# Nanobody variants against the sulfurtransferase TusA

Target, bacterial sulfurtransferase TusA: MQNNPEKNEIMYDDTLDCTGLYCPVPIFETRKKIDDMESGKILKLIADDPASEEDIGAWSKTTGNKLLKIEKDRDRFIFYIRKS

Starting nanobody binder, numbered sequentially along the chain: QVQLVESGGGMVQPGGSLRLSCAASGFTIRGWLMSWVRRAPGKGPEWVSYIYPVGDDTDYADSVKGRFTISRDNAKNTLYLQMNSLKPEDTALYYCAREAVFEKPGDYEIWGQGTQVTVSS

A model of the two together, with the target as the first chain:
Amino acid sequence: MQNNPEKNEIMYDDTLDCTGLYCPVPIFETRKKIDDMESGKILKLIADDPASEEDIGAWSKTTGNKLLKIEKDRDRFIFYIRKS
Amino acid sequence: QVQLVESGGGMVQPGGSLRLSCAASGFTIRGWLMSWVRRAPGKGPEWVSYIYPVGDDTDYADSVKGRFTISRDNAKNTLYLQMNSLKPEDTALYYCAREAVFEKPGDYEIWGQGTQVTVSS
Repeated sequence: MQNNPEKNEIMYDDTLDCTGLYCPVPIFETRKKIDDMESGKILKLIADDPASEEDIGAWSKTTGNKLLKIEKDRDRFIFYIRKS
Repeated sequence: QVQLVESGGGMVQPGGSLRLSCAASGFTIRGWLMSWVRRAPGKGPEWVSYIYPVGDDTDYADSVKGRFTISRDNAKNTLYLQMNSLKPEDTALYYCAREAVFEKPGDYEIWGQGTQVTVSS
């Protein structure tokens, strides 16, 4: 085994809950949170706006912050983003 | 158990093409940032390409942009790298990786044995 094969969980350094918020608010809150984090740290972002999947994806690519994983949990998304 | 198995390497002439495959088991590649990394003789690892968990978004190292295309088939749980217009400097052992969420060491959690690509005139 090359790594810890029984673990598929992502460790994270901070969280941001944007449930109940709609475009463009989750993007603004994410940018503000990421700006306060150290490079290499991971944010767990929770959102339930259907637009967030595409919006966060595009934001992460254009800013260079890496979207490592998306989980869908019932009616919400969980994003794991590493600050570049 | 989580595994990545690379295949599709070989010897080609400059200007040739190869398609690398990476079969994943023990996890589903859907929803993960997946990458190709290469290690040329005597060099450390060099990032080649990412495929992001959202949409068809991809990113490439400048040295391969326009020549290489990363893709995935979620139904087959397989990552691909189409390599066109190959150059001698593309000679390397190619690995696929699930982008690591841990900082130590390197950012890659999963390594296969790699598949050798040799481009010689």

All structures and effects reported here are computed predictions, not measurements.

## Variant 1: Glu109 to Arg

Binder Glu109, in CDR3, has no steady contact with the target. With Arg here, the binder is predicted to grip the target worse. No reliable binding arrangement emerges, so contacts cannot explain the cost of reversing this charge. The start remains the parent sequence, the best design so far.

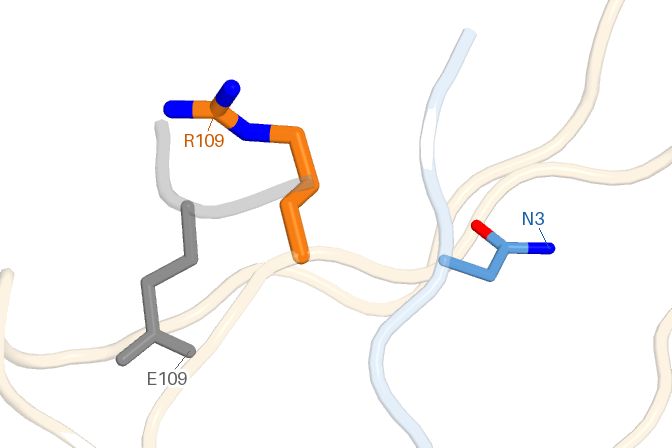
Glu109 to Arg with target Asn3; close-ups show old side chains in gray, new ones in orange and target residues in blue. Here and below, any dashes link polar atoms that lie close in one sampled model; some don't hold up in repeat predictions, and the text doesn't count them.

## Variant 2: Gly31 to Asn, Tyr52 to Ala

Binder Gly31 (CDR1) shares a backbone hydrogen bond with target Ile70, and Tyr52 (CDR2) grazes target Leu67. The prediction for the pair: a far better binder. Asn31 and Ala52 keep those contacts while the binder shifts position. Less bulk at 52 or a less flexible backbone at 31 may improve the fit, but their effects are not separated. Both mutations enter the parent sequence.

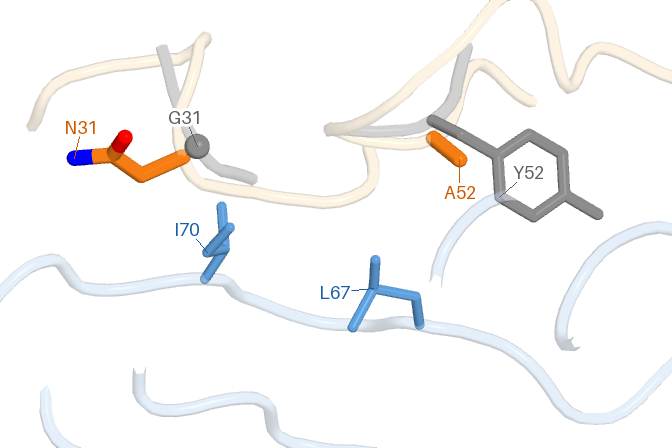
Gly31 to Asn and Tyr52 to Ala, with target Leu67 and Ile70.

## Variant 3: Asn31 to Ser, Trp32 to Tyr

In CDR1, Asn31 bonds to the backbone of target Ile70, and Trp32 rests against target Asn8, Ile10 and Lys69. The binder bearing both mutations is expected to stick worse than the parent sequence. Ser31 adds a hydrogen bond to Ile70 and Tyr32 bonds to Lys69, but the smaller ring leaves Asn8 and Ile10. Lost packing may outweigh the new bonds.

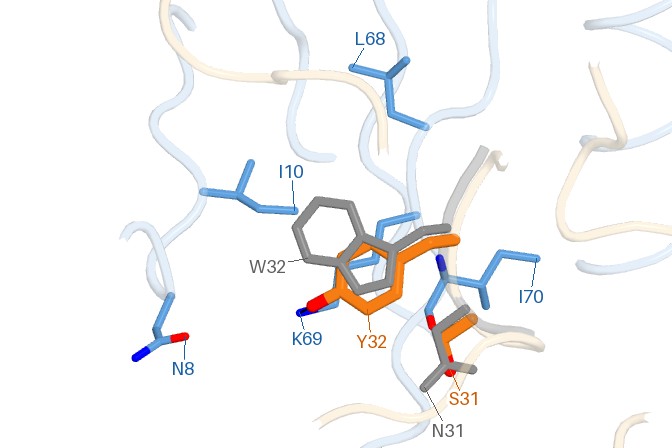
Asn31 to Ser and Trp32 to Tyr, with target Asn8, Ile10, Lys69 and Ile70.

## Variant 4: Gly26 to Asp, Val54 to His

The backbone of Gly26 (CDR1) bonds to target Asn8, and Val54 (CDR2) lies against target Glu53, Gly57, Leu67 and Ile70. This variant is modelled to bind less tightly than the parent sequence. Asp26 loses Asn8, while His54 hydrogen-bonds to Glu53 but leaves Gly57 and Leu67. Either loss could be responsible.

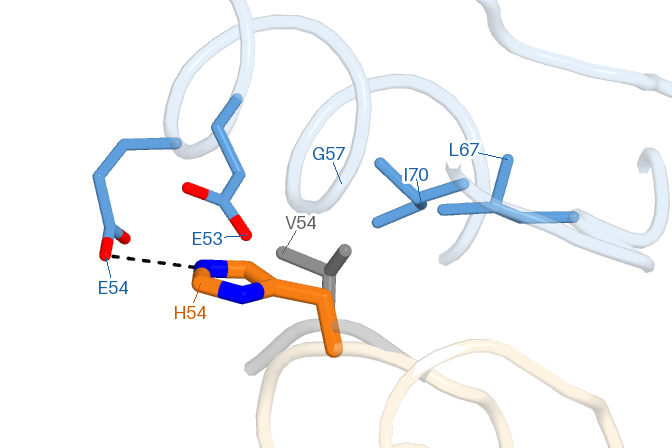
Val54 to His, with target Glu53, Gly57, Leu67 and Ile70.

## Variant 5: Asn31 to Tyr, Ala52 to Val

Binder Asn31 pairs with the backbone of target Ile70, and Ala52 brushes target Leu67. Once both mutations are in the sequence, predicted affinity is far lower. The binder cannot be placed with confidence. Both side chains grow, so crowding is a possible cause.

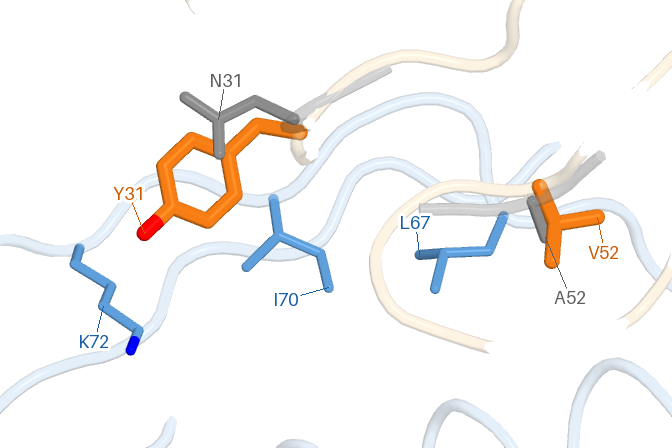
Asn31 to Tyr and Ala52 to Val, with target Leu67, Ile70 and Lys72.

## Variant 6: Trp32 to Glu, Val54 to Thr

Binder Trp32 covers target Asn8, Ile10 and Lys69, while Val54 meets target Glu53, Gly57, Leu67 and Ile70. Assessed computationally, the variant binds about as strongly as the parent sequence, which is retained. Glu32 forms a salt bridge with Lys69, Thr54 packs only against Glu53, and binder Glu99 gains a salt bridge to target Arg82. Charge pairing may offset the reduced packing.

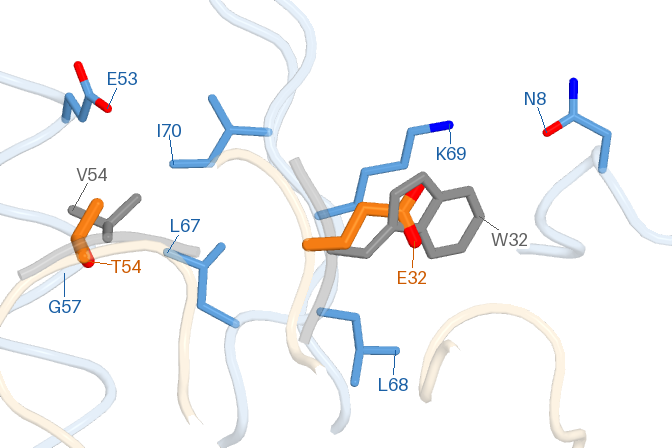
Trp32 to Glu and Val54 to Thr, with target Asn8, Glu53, Gly57 and Lys69.

## Variant 7: Ala52 to Tyr, Pro53 to Ser

In CDR2, Ala52 skims target Leu67, and Pro53 sits against target Leu67 and Ile70. With these mutations, the predicted grip is far worse, and no dependable complex emerges. Restored bulk at 52 or loss of proline's rigid, nonpolar ring could unsettle the loop.

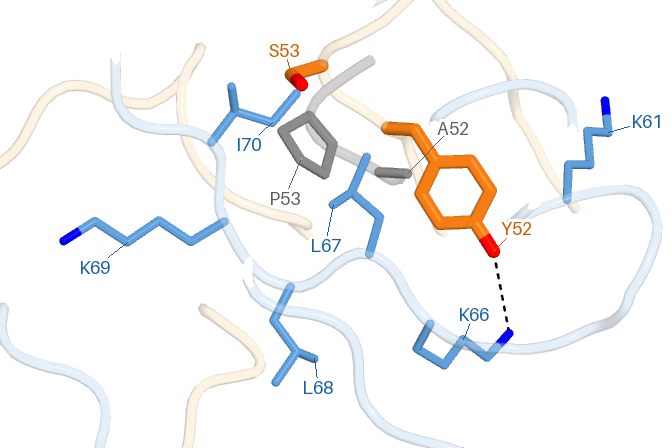
Ala52 to Tyr and Pro53 to Ser, with target Lys61 and Lys66 through Ile70.

## Variant 8: Val54 to Ala

Binder Val54 contacts target Glu53, Gly57, Leu67 and Ile70. Trimming it to Ala: essentially no change in predicted binding. Ala54 only grazes those residues as the binder shifts, suggesting that close packing here is dispensable. The parent sequence keeps Val54.

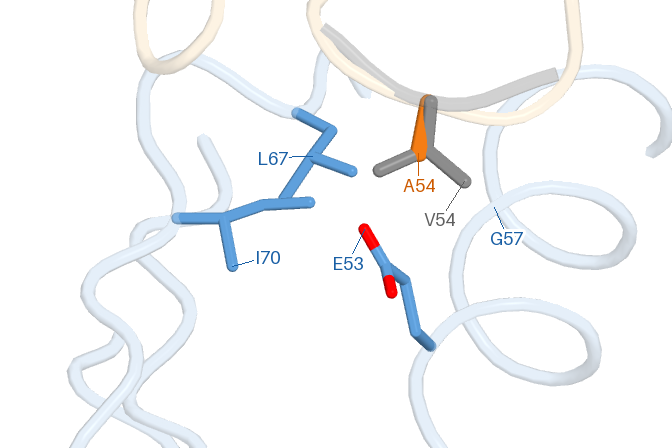
Val54 to Ala, with target Glu53, Gly57, Leu67 and Ile70.

## Variant 9: Trp32 to Tyr, Lys104 to Ser

Binder Trp32 touches target Asn8, Ile10 and Lys69, whereas Lys104 (CDR3) has no stable partner. The binder bearing this pair is predicted to stick worse than the parent sequence. Ser104 is also unengaged, and Tyr32 again trades broader packing for a hydrogen bond to Lys69. Tyrosine looks the likelier cause, though it is not tested alone.

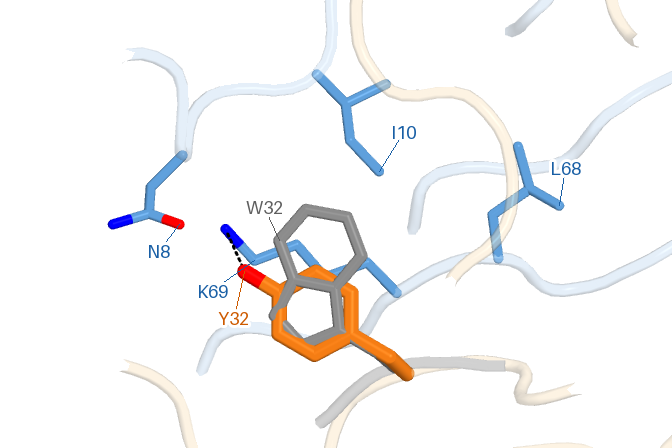
Trp32 to Tyr, with target Asn8, Ile10, Leu68 and Lys69.

## Variant 10: Asp56 to Asn, Glu109 to Asp

Binder Asp56 (CDR2) lightly touches target Lys61, and Glu109 makes no lasting contact. This variant is computed to bind more tightly than the parent sequence, and replaces it. The Asn56 backbone hydrogen-bonds to Lys61, and Asp109 brushes target Asn3 and Asn4. As the binder shifts, its Asp57 and Glu99 gain salt bridges to target Lys66 and Arg82, respectively. Its Trp32 leaves target Asn8 and Ile10, while its Val101 reaches Ile10. The gain may come from this wider rearrangement.

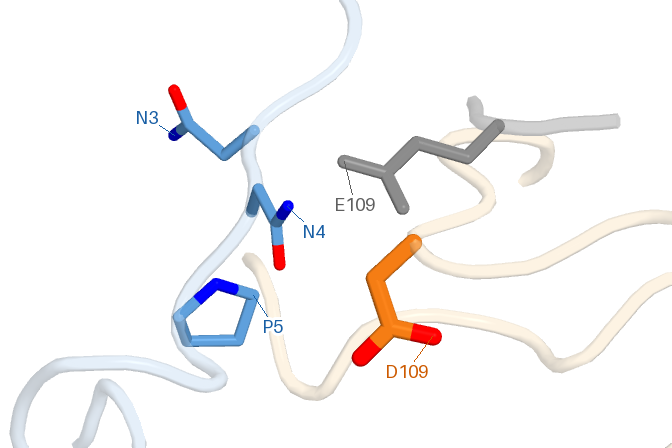
Glu109 to Asp, with the old binder overlaid on the new pose beside target Asn3, Asn4 and Pro5.

## Variant 11: Asn31 to Asp, Val101 to Ile

Binder Asn31 bonds to target Ile70, and Val101 (CDR3) nestles among target Ile10, Ile42, Leu68, Lys69 and Tyr80. Once these mutations are in place, expected affinity is far lower. Asp31 keeps the backbone bond, but Ile101 loses Tyr80, and binder Asp57 loses its salt bridge to target Lys66. Either the added charge or the added bulk may disturb the fit.

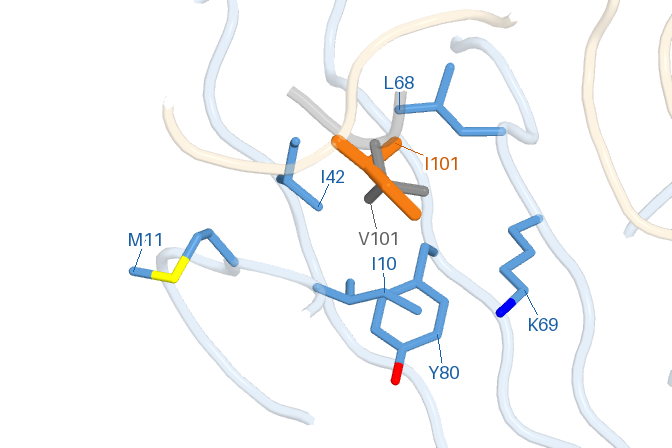
Val101 to Ile, with target Ile10, Ile42, Leu68, Lys69 and Tyr80.

## Variant 12: Tyr108 to Leu

Binder Tyr108 (CDR3) has no consistent target contact. When binding is modelled, the Leu variant holds less strongly than the parent sequence. Leu108 finds no partner either, yet binder Val101 loses target Lys69, and binder Glu103 loses target Met11 and Gly40. Although other contacts form, the tyrosine may be supporting a better CDR3 shape.

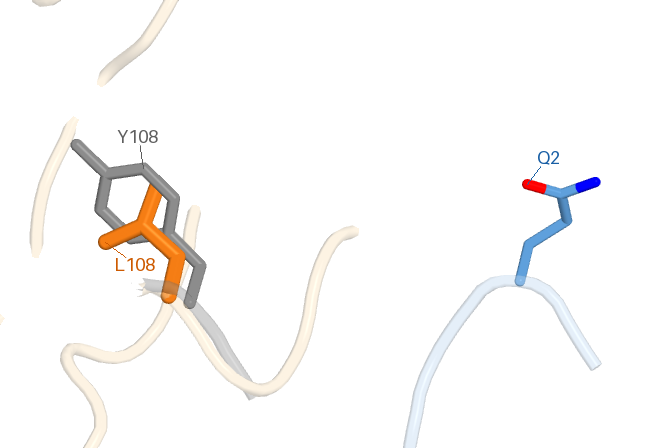
Tyr108 to Leu, with target Gln2.

## Variant 13: Val101 to Trp, Asp109 to Leu

Binder Val101 occupies the largely nonpolar patch around target Ile10, Leu68 and Tyr80, while Asp109 skims target Asn3 and Asn4. With both mutations, the binder is expected to grip worse. Trp101 leaves the patch and merely grazes target Arg82, and Leu109 stays loosely beside the target's N-terminus. Tryptophan is probably too large for valine's place.

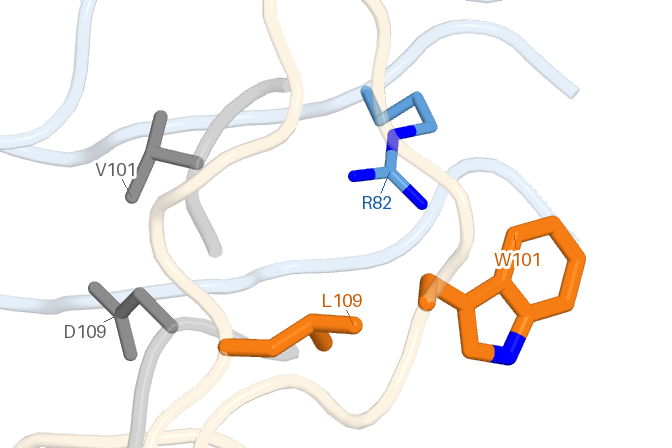
Val101 to Trp and Asp109 to Leu, with the old binder overlaid on the new pose and target Arg82 drawn.

## Variant 14: Trp32 to Val, Ala100 to Phe

Binder Trp32 leans on target Lys69, and Ala100 (CDR3) just reaches target Leu68. The computed result: a far worse binder. Val32 keeps Lys69, and Phe100 presses against target Ile10 and Lys69. Binder Val101, however, loses Ile10 and Leu68, and binder Asp57 loses its salt bridge. The new ring may displace a better-fitting neighbor.

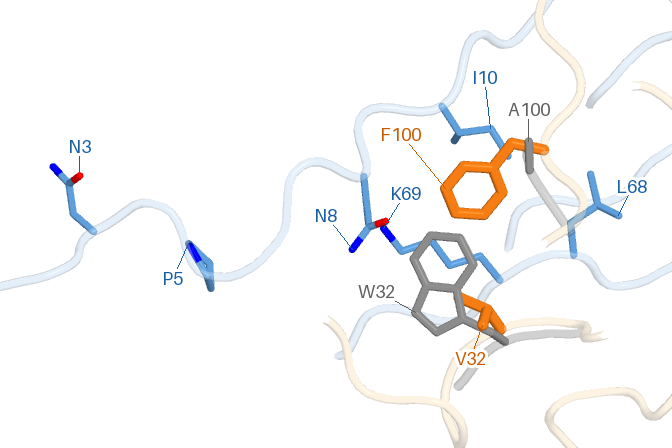
Trp32 to Val and Ala100 to Phe, with target Ile10, Leu68 and Lys69.

## Variant 15: Val101 to Leu, Glu103 to Ser

Binder Val101 fills its nonpolar patch. Glu103 (CDR3) touches target Met11 and Gly40 and forms a salt bridge with target Lys41, near the like-charged target Asp13. The binder bearing both mutations is modelled to stick worse than the parent sequence. Leu101 loses target Ile10 and Ile42, and Ser103 cannot keep the salt bridge. Poorer shape and lost charge pairing may both contribute.

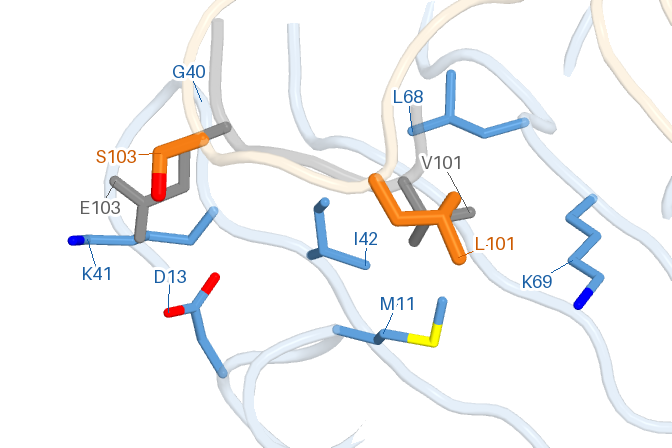
Val101 to Leu and Glu103 to Ser, with target Met11, Asp13, Lys41, Ile42 and Leu68.

## Variant 16: Phe102 to Ser

Binder Phe102 (CDR3) rests on target Met11, and its backbone hydrogen-bonds to target Arg82. The Ser variant is predicted to bind more tightly than the parent sequence and is carried forward. Ser102 gives up Met11 but keeps the backbone bond. Binder Arg98 and Glu103 gain packing against target Pro5 and Lys41, respectively, though binder Val101 loses target Ile42. Removing the ring may let CDR3 settle more favorably.

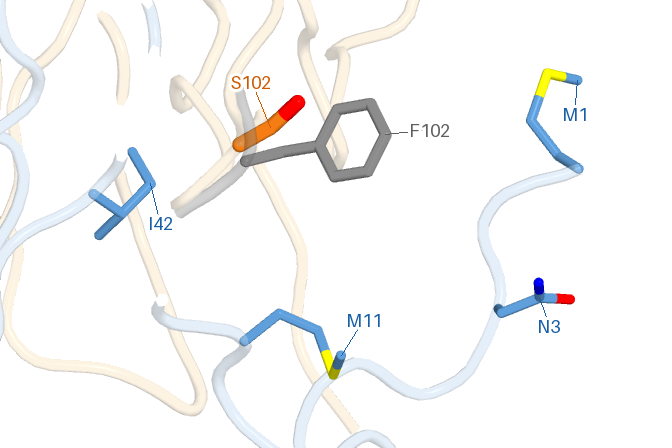
Phe102 to Ser, with target Met1, Asn3, Met11 and Ile42.

## Final sequence and what the predictions favor

Variant 16 ranks best, with predicted binding far better than the start. It carries Gly31 to Asn, Tyr52 to Ala, Asp56 to Asn, Phe102 to Ser and Glu109 to Asp.

Final sequence: QVQLVESGGGMVQPGGSLRLSCAASGFTIRNWLMSWVRRAPGKGPEWVSYIAPVGNDTDYADSVKGRFTISRDNAKNTLYLQMNSLKPEDTALYYCAREAVSEKPGDYDIWGQGTQVTVSS

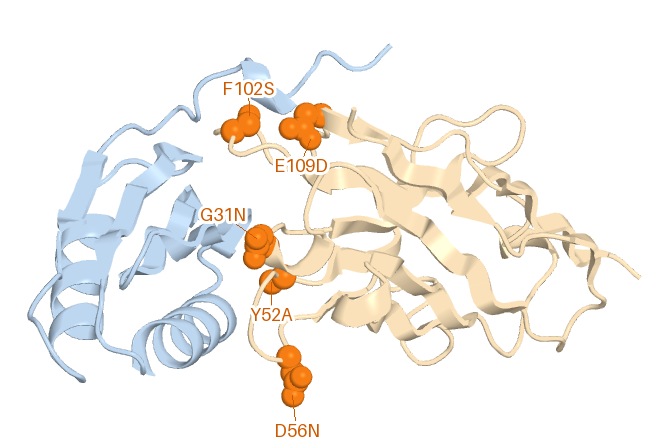
The final complex, with the target pale blue, the binder pale orange and side chains that differ from the start as orange spheres.

The modelled interface centers on the target strand from Lys66 to Ile70. Binder Asn31 and Leu33 form backbone hydrogen bonds with it, while Trp32, Leu33, Tyr50 and Pro53 pack along it. Acidic side chains suit the target's positive charges: binder Asp57, Glu99 and Glu103 pair with target Lys66, Arg82 and Lys41, respectively.

On the binder, the predictions favor compact, nonpolar Val at 101, Ser over Phe at 102, and Tyr over Leu at 108. They also favor Asn31 with a small Ala52, and Asn56 with Asp109, each supported only as a pair. Position 54 tolerates a smaller side chain.

The predictions argue against Arg at 109 and, from paired mutations only, against Tyr at 32 and extra bulk at 31, 52, 100 or 101.